The target is hemerythrin from Pseudomonadota.

Target sequence: MAHLIWTDQMSTGIAEQDEQHKILIELINRLNDAIQERKDAEILGTVLTELSNYAVHHFGYEEALMDRHGYADTAVHKLEHQTFIEWMAGIKRKLAEEEAAVSAQVINFLRMWVTGHIMKTDRRMGQELSKIAPE

Starting minibinder: DALRRAIAEFQKEFERLVNSPYVSDRQADLLDRLYRLAMFMVRDGIGGDEESQVQFFERFSARLREILEEKERRHQ

Backbone model:
Amino acid sequence: MAHLIWTDQMSTGIAEQDEQHKILIELINRLNDAIQERKDAEILGTVLTELSNYAVHHFGYEEALMDRHGYADTAVHKLEHQTFIEWMAGIKRKLAEEEAAVSAQVINFLRMWVTGHIMKTDRRMGQELSKIAPE
Amino acid sequence: DALRRAIAEFQKEFERLVNSPYVSDRQADLLDRLYRLAMFMVRDGIGGDEESQVQFFERFSARLREILEEKERRHQ
């Protein structure tokens, strides 16, 4: 499957957020490569753990920023983060049960979720926070 | 059966929040994406065994109730 590529249209206007999004995309592409190369469950589990850990770190950044600024959509945005992390945990459990279920379907979902989250949820955050944080 | 009840309760709480006068069209769109993710987990069995999925929907329902209660409290 082709790599997910960061483009300037994905920019939220917050440079640190954009850099973290590029790292998330890189990790998703590493998982895709591992699946295409038919890596074993241990290697796939390692890549999934790295992706999950970075997602937690990245979401922590966004949540702290939202809390500090009193962002109106914080609770719903955090719920979106929580749901993704729980989904990732489910994938890791499925892999540990030796189901060969880490597949193109999982990669397609990750691409869809990350693109949608960045393009809609995080960009809205960036637009609203620029109105609150003075120049 | 327990899963079906947990999903039904989740769907009820989702509708209460989305149809609430305290939720903007923007927030409803965010909630719709969350709804689709939750239902995707059930459809594809990614959320683990039935008990794990029940717990997921129960936690999700509780979070939706908390959000609505907070919005109502802020409006009063």

All structures and outcomes here are computed predictions, and none has been tested by experiment.

## Mutant 1: F40Y

Phe40, in the binder's second helix, rests against the target's Phe109. Relative to the starting design, F40Y strengthens the predicted association. Tyr40 keeps Phe109 and also reaches the target's Met112, so it may cover this hydrophobic patch more fully. The edit is kept.

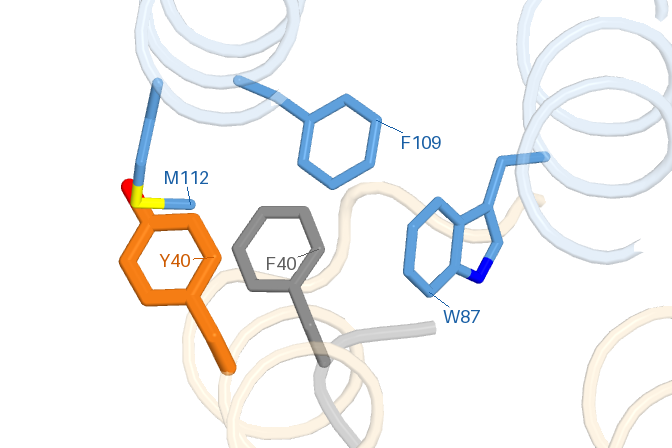
F40Y beside the target's Trp87, Phe109 and Met112, with the old side chain gray, the new one orange and target residues blue. Only one of the repeated predictions is pictured each time, with dashes for its possible hydrogen bonds; some don't hold up in repeat predictions, and the text doesn't count them.

## Mutant 2: F56M

In the binder's third helix, Phe56 lies against the target's Thr83, Glu86 and Trp87. Modelled binding with F56M is essentially unaltered. Met56 touches only Glu86, which suggests that the ring's other contacts are dispensable. With nothing gained, Phe56 stays.

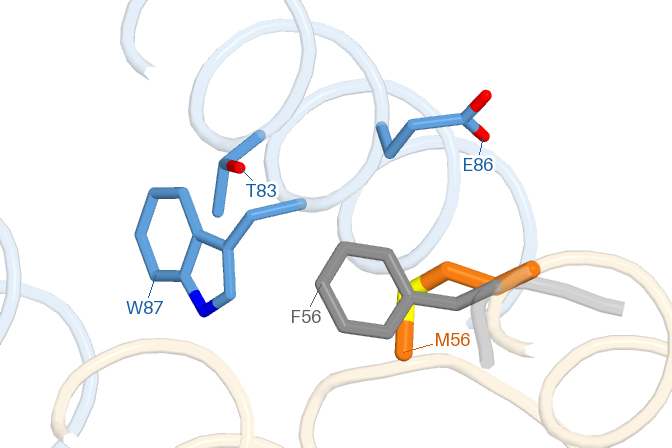
F56M with the target's Thr83, Glu86 and Trp87.

## Mutant 3: R33K

Arg33, in the binder's second helix, forms a salt bridge with the target's Glu80, hydrogen-bonds to the Trp113 backbone and touches Gly116 and His117. With R33K, the predicted hold on the target loosens, and no reliable pose emerges. Lysine keeps the charge but probably cannot replace the guanidinium group, which bonds in several directions at once. Arg33 stays.

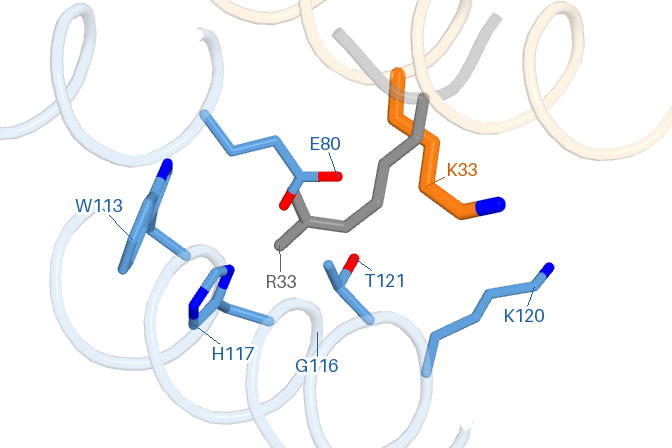
R33K with the target's Glu80, Trp113, Gly116 and His117 among the residues drawn.

## Mutant 4: R63D

From the binder's third helix, Arg63 lies along the target's Leu79 and Gln82 and pairs with Glu86. The R63D mutant is predicted to fall far below the best design so far. Its placement is uncertain, but a short, negative side chain would plausibly lose the packing and repel Glu86. The edit is dropped.

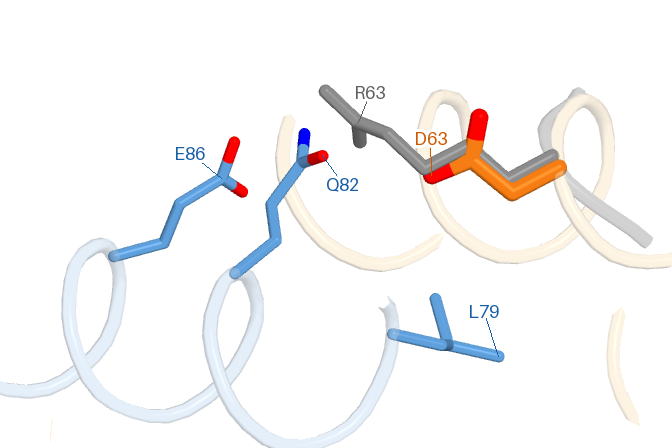
R63D with the target's Leu79, Gln82 and Glu86.

## Mutant 5: L30V

Leu30, in the binder's second helix, contacts the target's Asp73, Val76 and Thr121. Compared with the best design so far, L30V leaves the predicted association about the same. Val30 keeps Val76 and trades the other two for Glu80, so a smaller hydrophobic residue seems adequate. Leu30 is retained.

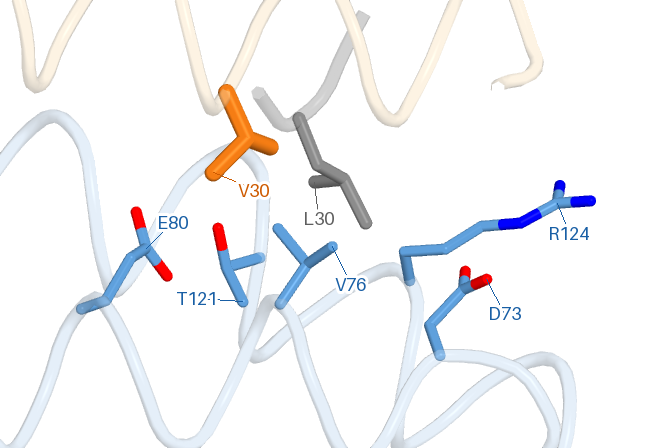
L30V with the target's Asp73, Val76, Glu80, Thr121 and Arg124.

## Mutant 6: Y40L

The binder's Tyr40 sits against the target's Phe109 and Met112. For Y40L, the prediction is greatly improved binding. Leu40 touches the same two residues, so its list of partners does not explain the gain. A compact aliphatic side chain may simply fit better than either aromatic ring. Leu40 is carried forward.

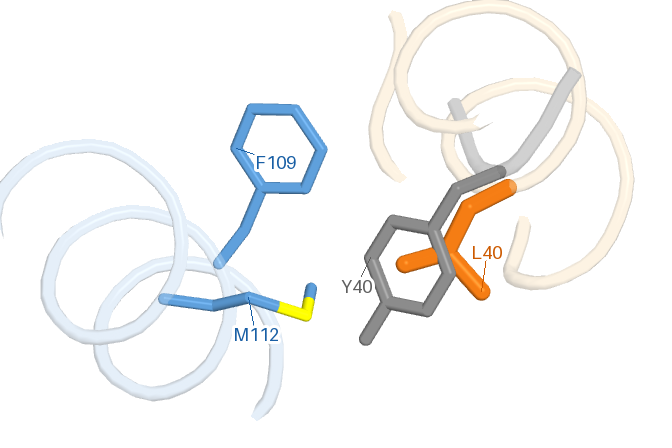
Y40L with the target's Phe109 and Met112.

## Mutant 7: R33Q

The binder's Arg33 now pairs with the target's Glu80 and touches Gly116. With R33Q, the modelled hold loosens sharply, and the binder has no dependable placement. Glutamine is shorter and cannot form a salt bridge. Since lysine also fares poorly, both the charge and the shape of arginine appear to matter, and it stays.

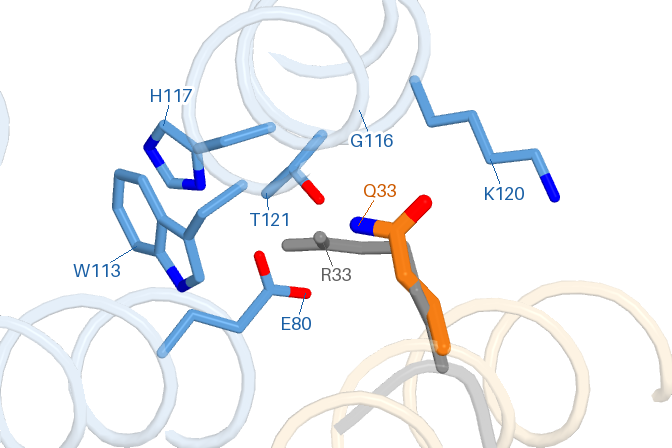
R33Q amid target residues including Glu80, Trp113 and Gly116.

## Mutant 8: Q27F

Gln27, in the binder's second helix, lies against the target's Asp73 and hydrogen-bonds to it. In the prediction, Q27F badly underperforms the best design so far. Phe27 touches the target's Val76 instead, and this nonpolar contact apparently cannot make up for leaving the carboxylate without its partner. The edit is discarded.

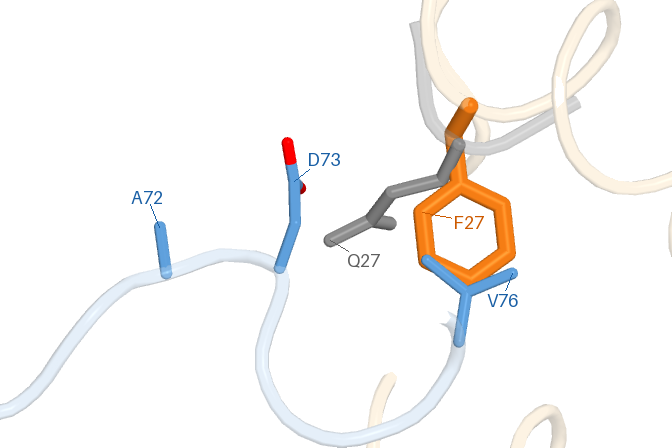
Q27F with the target's Ala72, Asp73 and Val76.

## Mutant 9: F60Y

Phe60, in the binder's third helix, presses against the target's Leu79 and Thr83. Relative to the best design so far, F60Y greatly weakens the predicted association. No trustworthy pose is available to show why. The added hydroxyl may crowd the site or become buried without a hydrogen-bond partner. Phe60 stays.

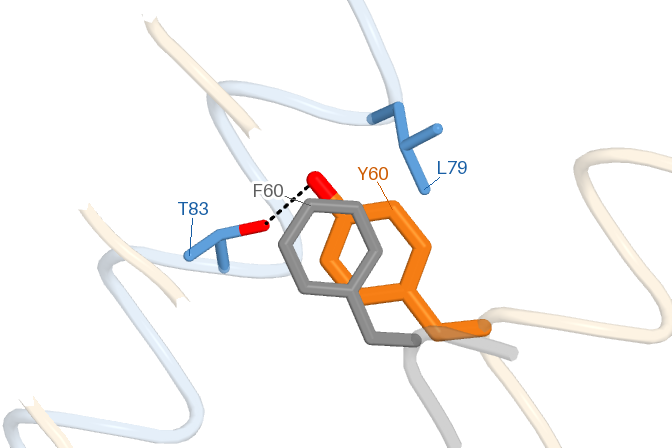
F60Y with the target's Leu79 and Thr83.

## Mutant 10: R26H

Arg26, in the binder's second helix, forms a salt bridge with the target's Asp73 but also lies against the positive Arg124. The computed result for R26H is improved binding. His26 gives up the salt bridge and still touches Arg124. Histidine is mostly uncharged, so relief from repulsion may outweigh the lost pair. Farther away, the binder's Leu37 and Phe56 gain contact with the target's Trp87. The edit is kept alongside Leu40.

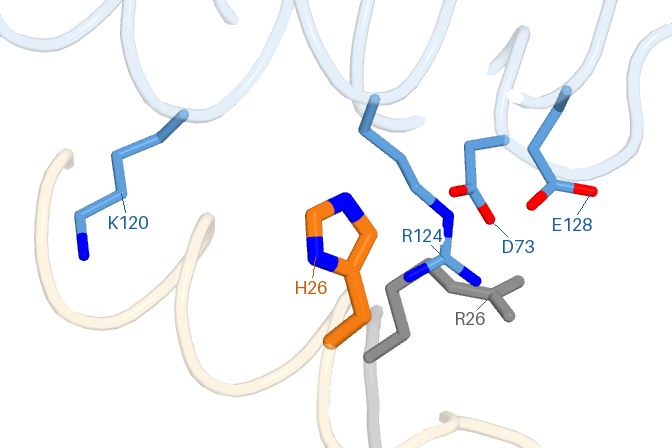
R26H with the target's Asp73, Lys120, Arg124 and Glu128.

## Mutant 11: L30R

The binder's Leu30 now touches the target's Val76, Lys120 and Thr121. With L30R, the predicted hold becomes much looser. Arg30 forms salt bridges with the target's Asp73 and Glu80, while the binder's Arg33 loses its own bridge to Glu80. The new arginine probably competes with the existing one, which neither leucine nor valine would do. Leu30 stays.

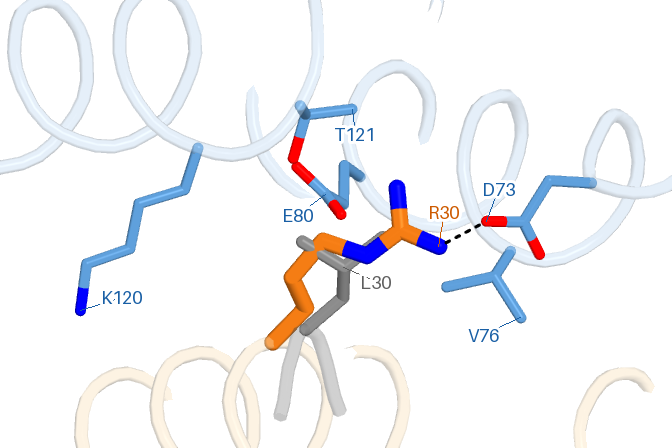
L30R with the target's Asp73, Val76, Glu80, Lys120 and Thr121.

## Mutant 12: L37V

Leu37, in the binder's second helix, nestles among the target's Trp87, Phe109 and Trp113. The L37V mutant is expected to underperform the best design so far. Val37 keeps Phe109 and Trp113 but loses Trp87, so it is probably too short to fill this aromatic pocket. The edit is not kept.

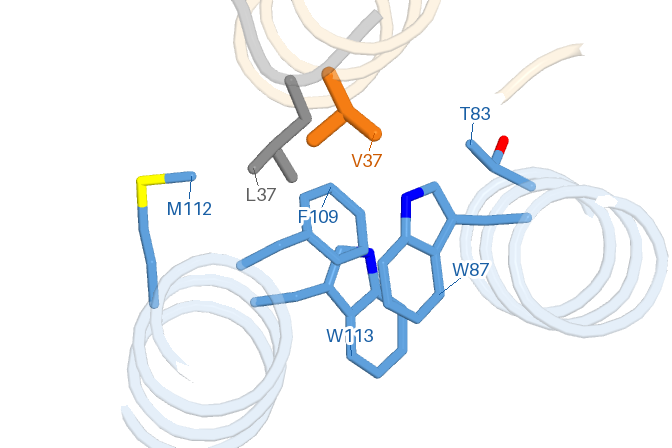
L37V with the target's Thr83, Trp87, Phe109, Met112 and Trp113.

## Mutant 13: F56R

The binder's Phe56 contacts the target's Thr83, Glu86 and Trp87. Against the best design so far, F56R weakens the computed association severely. Arg56 gains a salt bridge with Glu86 and loses the other two contacts. Methionine loses those too without penalty, so the likelier problem is a charge in a position suited to a nonpolar residue. Phe56 stays.

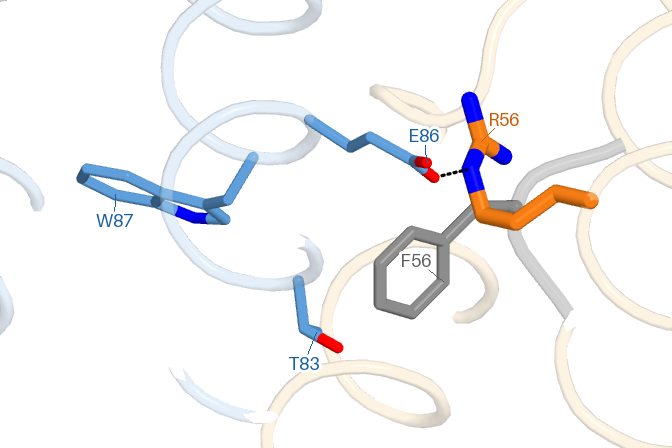
F56R with the target's Thr83, Glu86 and Trp87.

## Mutant 14: L34V

Leu34, in the binder's second helix, meets the target's Leu79 and Glu80. Predicted binding improves with L34V. Val34 keeps both partners, while the binder's Arg33, Leu37 and Met41 gain packing against the target's Glu80, Thr83 and Glu86, respectively. Although a few contacts elsewhere disappear, the smaller side chain may let this helix settle more snugly. Val34 joins His26 and Leu40.

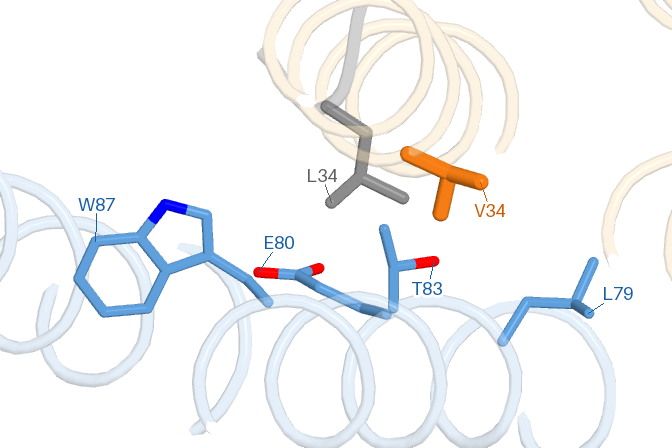
L34V with the target's Leu79, Glu80, Thr83 and Trp87.

## Mutant 15: G48D

Gly48, in the loop between the binder's second and third helices, only grazes the target's Arg93. With G48D, the modelled hold slackens greatly. Asp48 forms a salt bridge with Arg93, but the binder's Ile46 loses contact with the target's Lys94. The loop may need backbone angles that glycine adopts most easily. Gly48 stays.

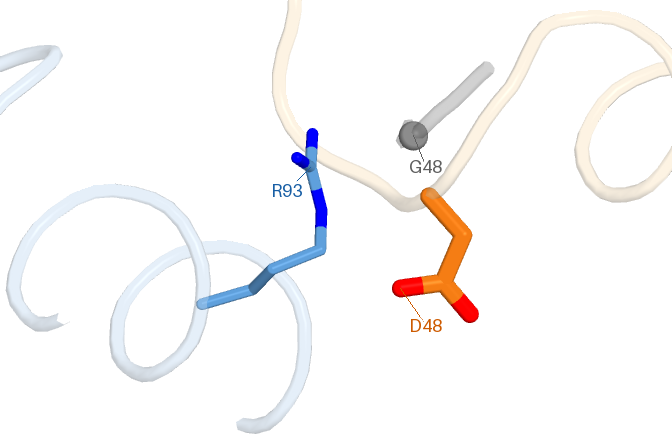
G48D with the target's Arg93.

## Mutant 16: I46V

In the same binder loop, Ile46 touches the target's Trp87, Gly90, Ile91 and Lys94, and makes a backbone hydrogen bond with Arg93. The I46V mutant is predicted to perform like the best design so far. Val46 loses only Lys94, suggesting that the extra methyl group contributes little. Ile46 is retained.

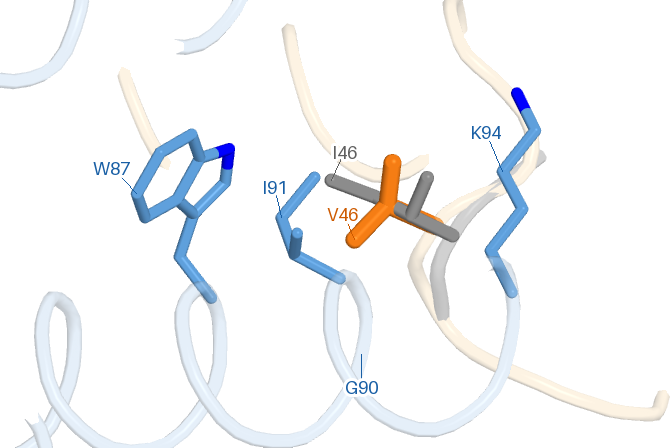
I46V with the target's Trp87, Gly90, Ile91 and Lys94.

## Mutant 17: F60L

The binder's Phe60 now rests on the target's Leu79, Gln82 and Thr83. Relative to the best design so far, F60L makes no real difference to the predicted association. Leu60 contacts only Leu79. Taken with tyrosine's poor result, this suggests that the site needs a nonpolar side chain, though not necessarily a ring. Phe60 stays.

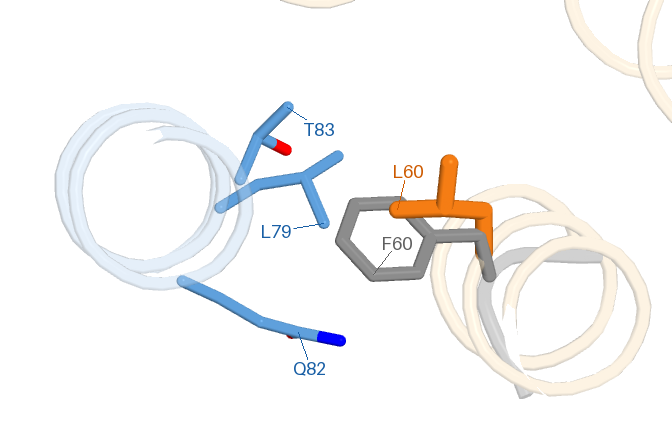
F60L with the target's Leu79, Gln82 and Thr83.

## The final design

The best design overall is mutant 14, which carries R26H+L34V+F40L. It is predicted to bind far better than the starting design, and its interface is modelled with confidence.

Final sequence: DALRRAIAEFQKEFERLVNSPYVSDHQADLLDRVYRLAMLMVRDGIGGDEESQVQFFERFSARLREILEEKERRHQ

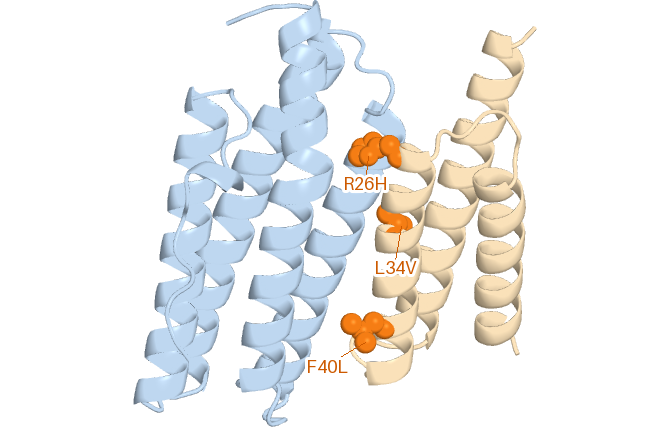
The final complex, with the target pale blue, the binder pale orange and side chains that differ from the start as orange spheres.

## What this target wants

The predictions favor well-fitted hydrophobic residues along the binder's second helix. These are leucine at 40 against the target's Phe109, leucine at 37 reaching Trp87, and the smaller valine at 34 over Leu79 and Glu80. There is more latitude at binder positions 30 (leucine or valine), 46 (isoleucine or valine), 56 (phenylalanine or methionine) and 60 (phenylalanine or leucine).

The favored polar anchors are the binder's Arg33, paired with the target's Glu80, and Gln27, bonded to Asp73. The predictions also favor keeping the binder's Arg63 over the target's Leu79, keeping Gly48 in the loop, and using histidine rather than arginine at 26, beside the target's Arg124.

They argue against shortening Leu37, adding a hydroxyl to Phe60, or replacing these polar anchors. They also warn against adding charge just because an opposite charge is near: binder Arg30, Arg56 and Asp48 each form a new salt bridge, and each is predicted to bind much worse.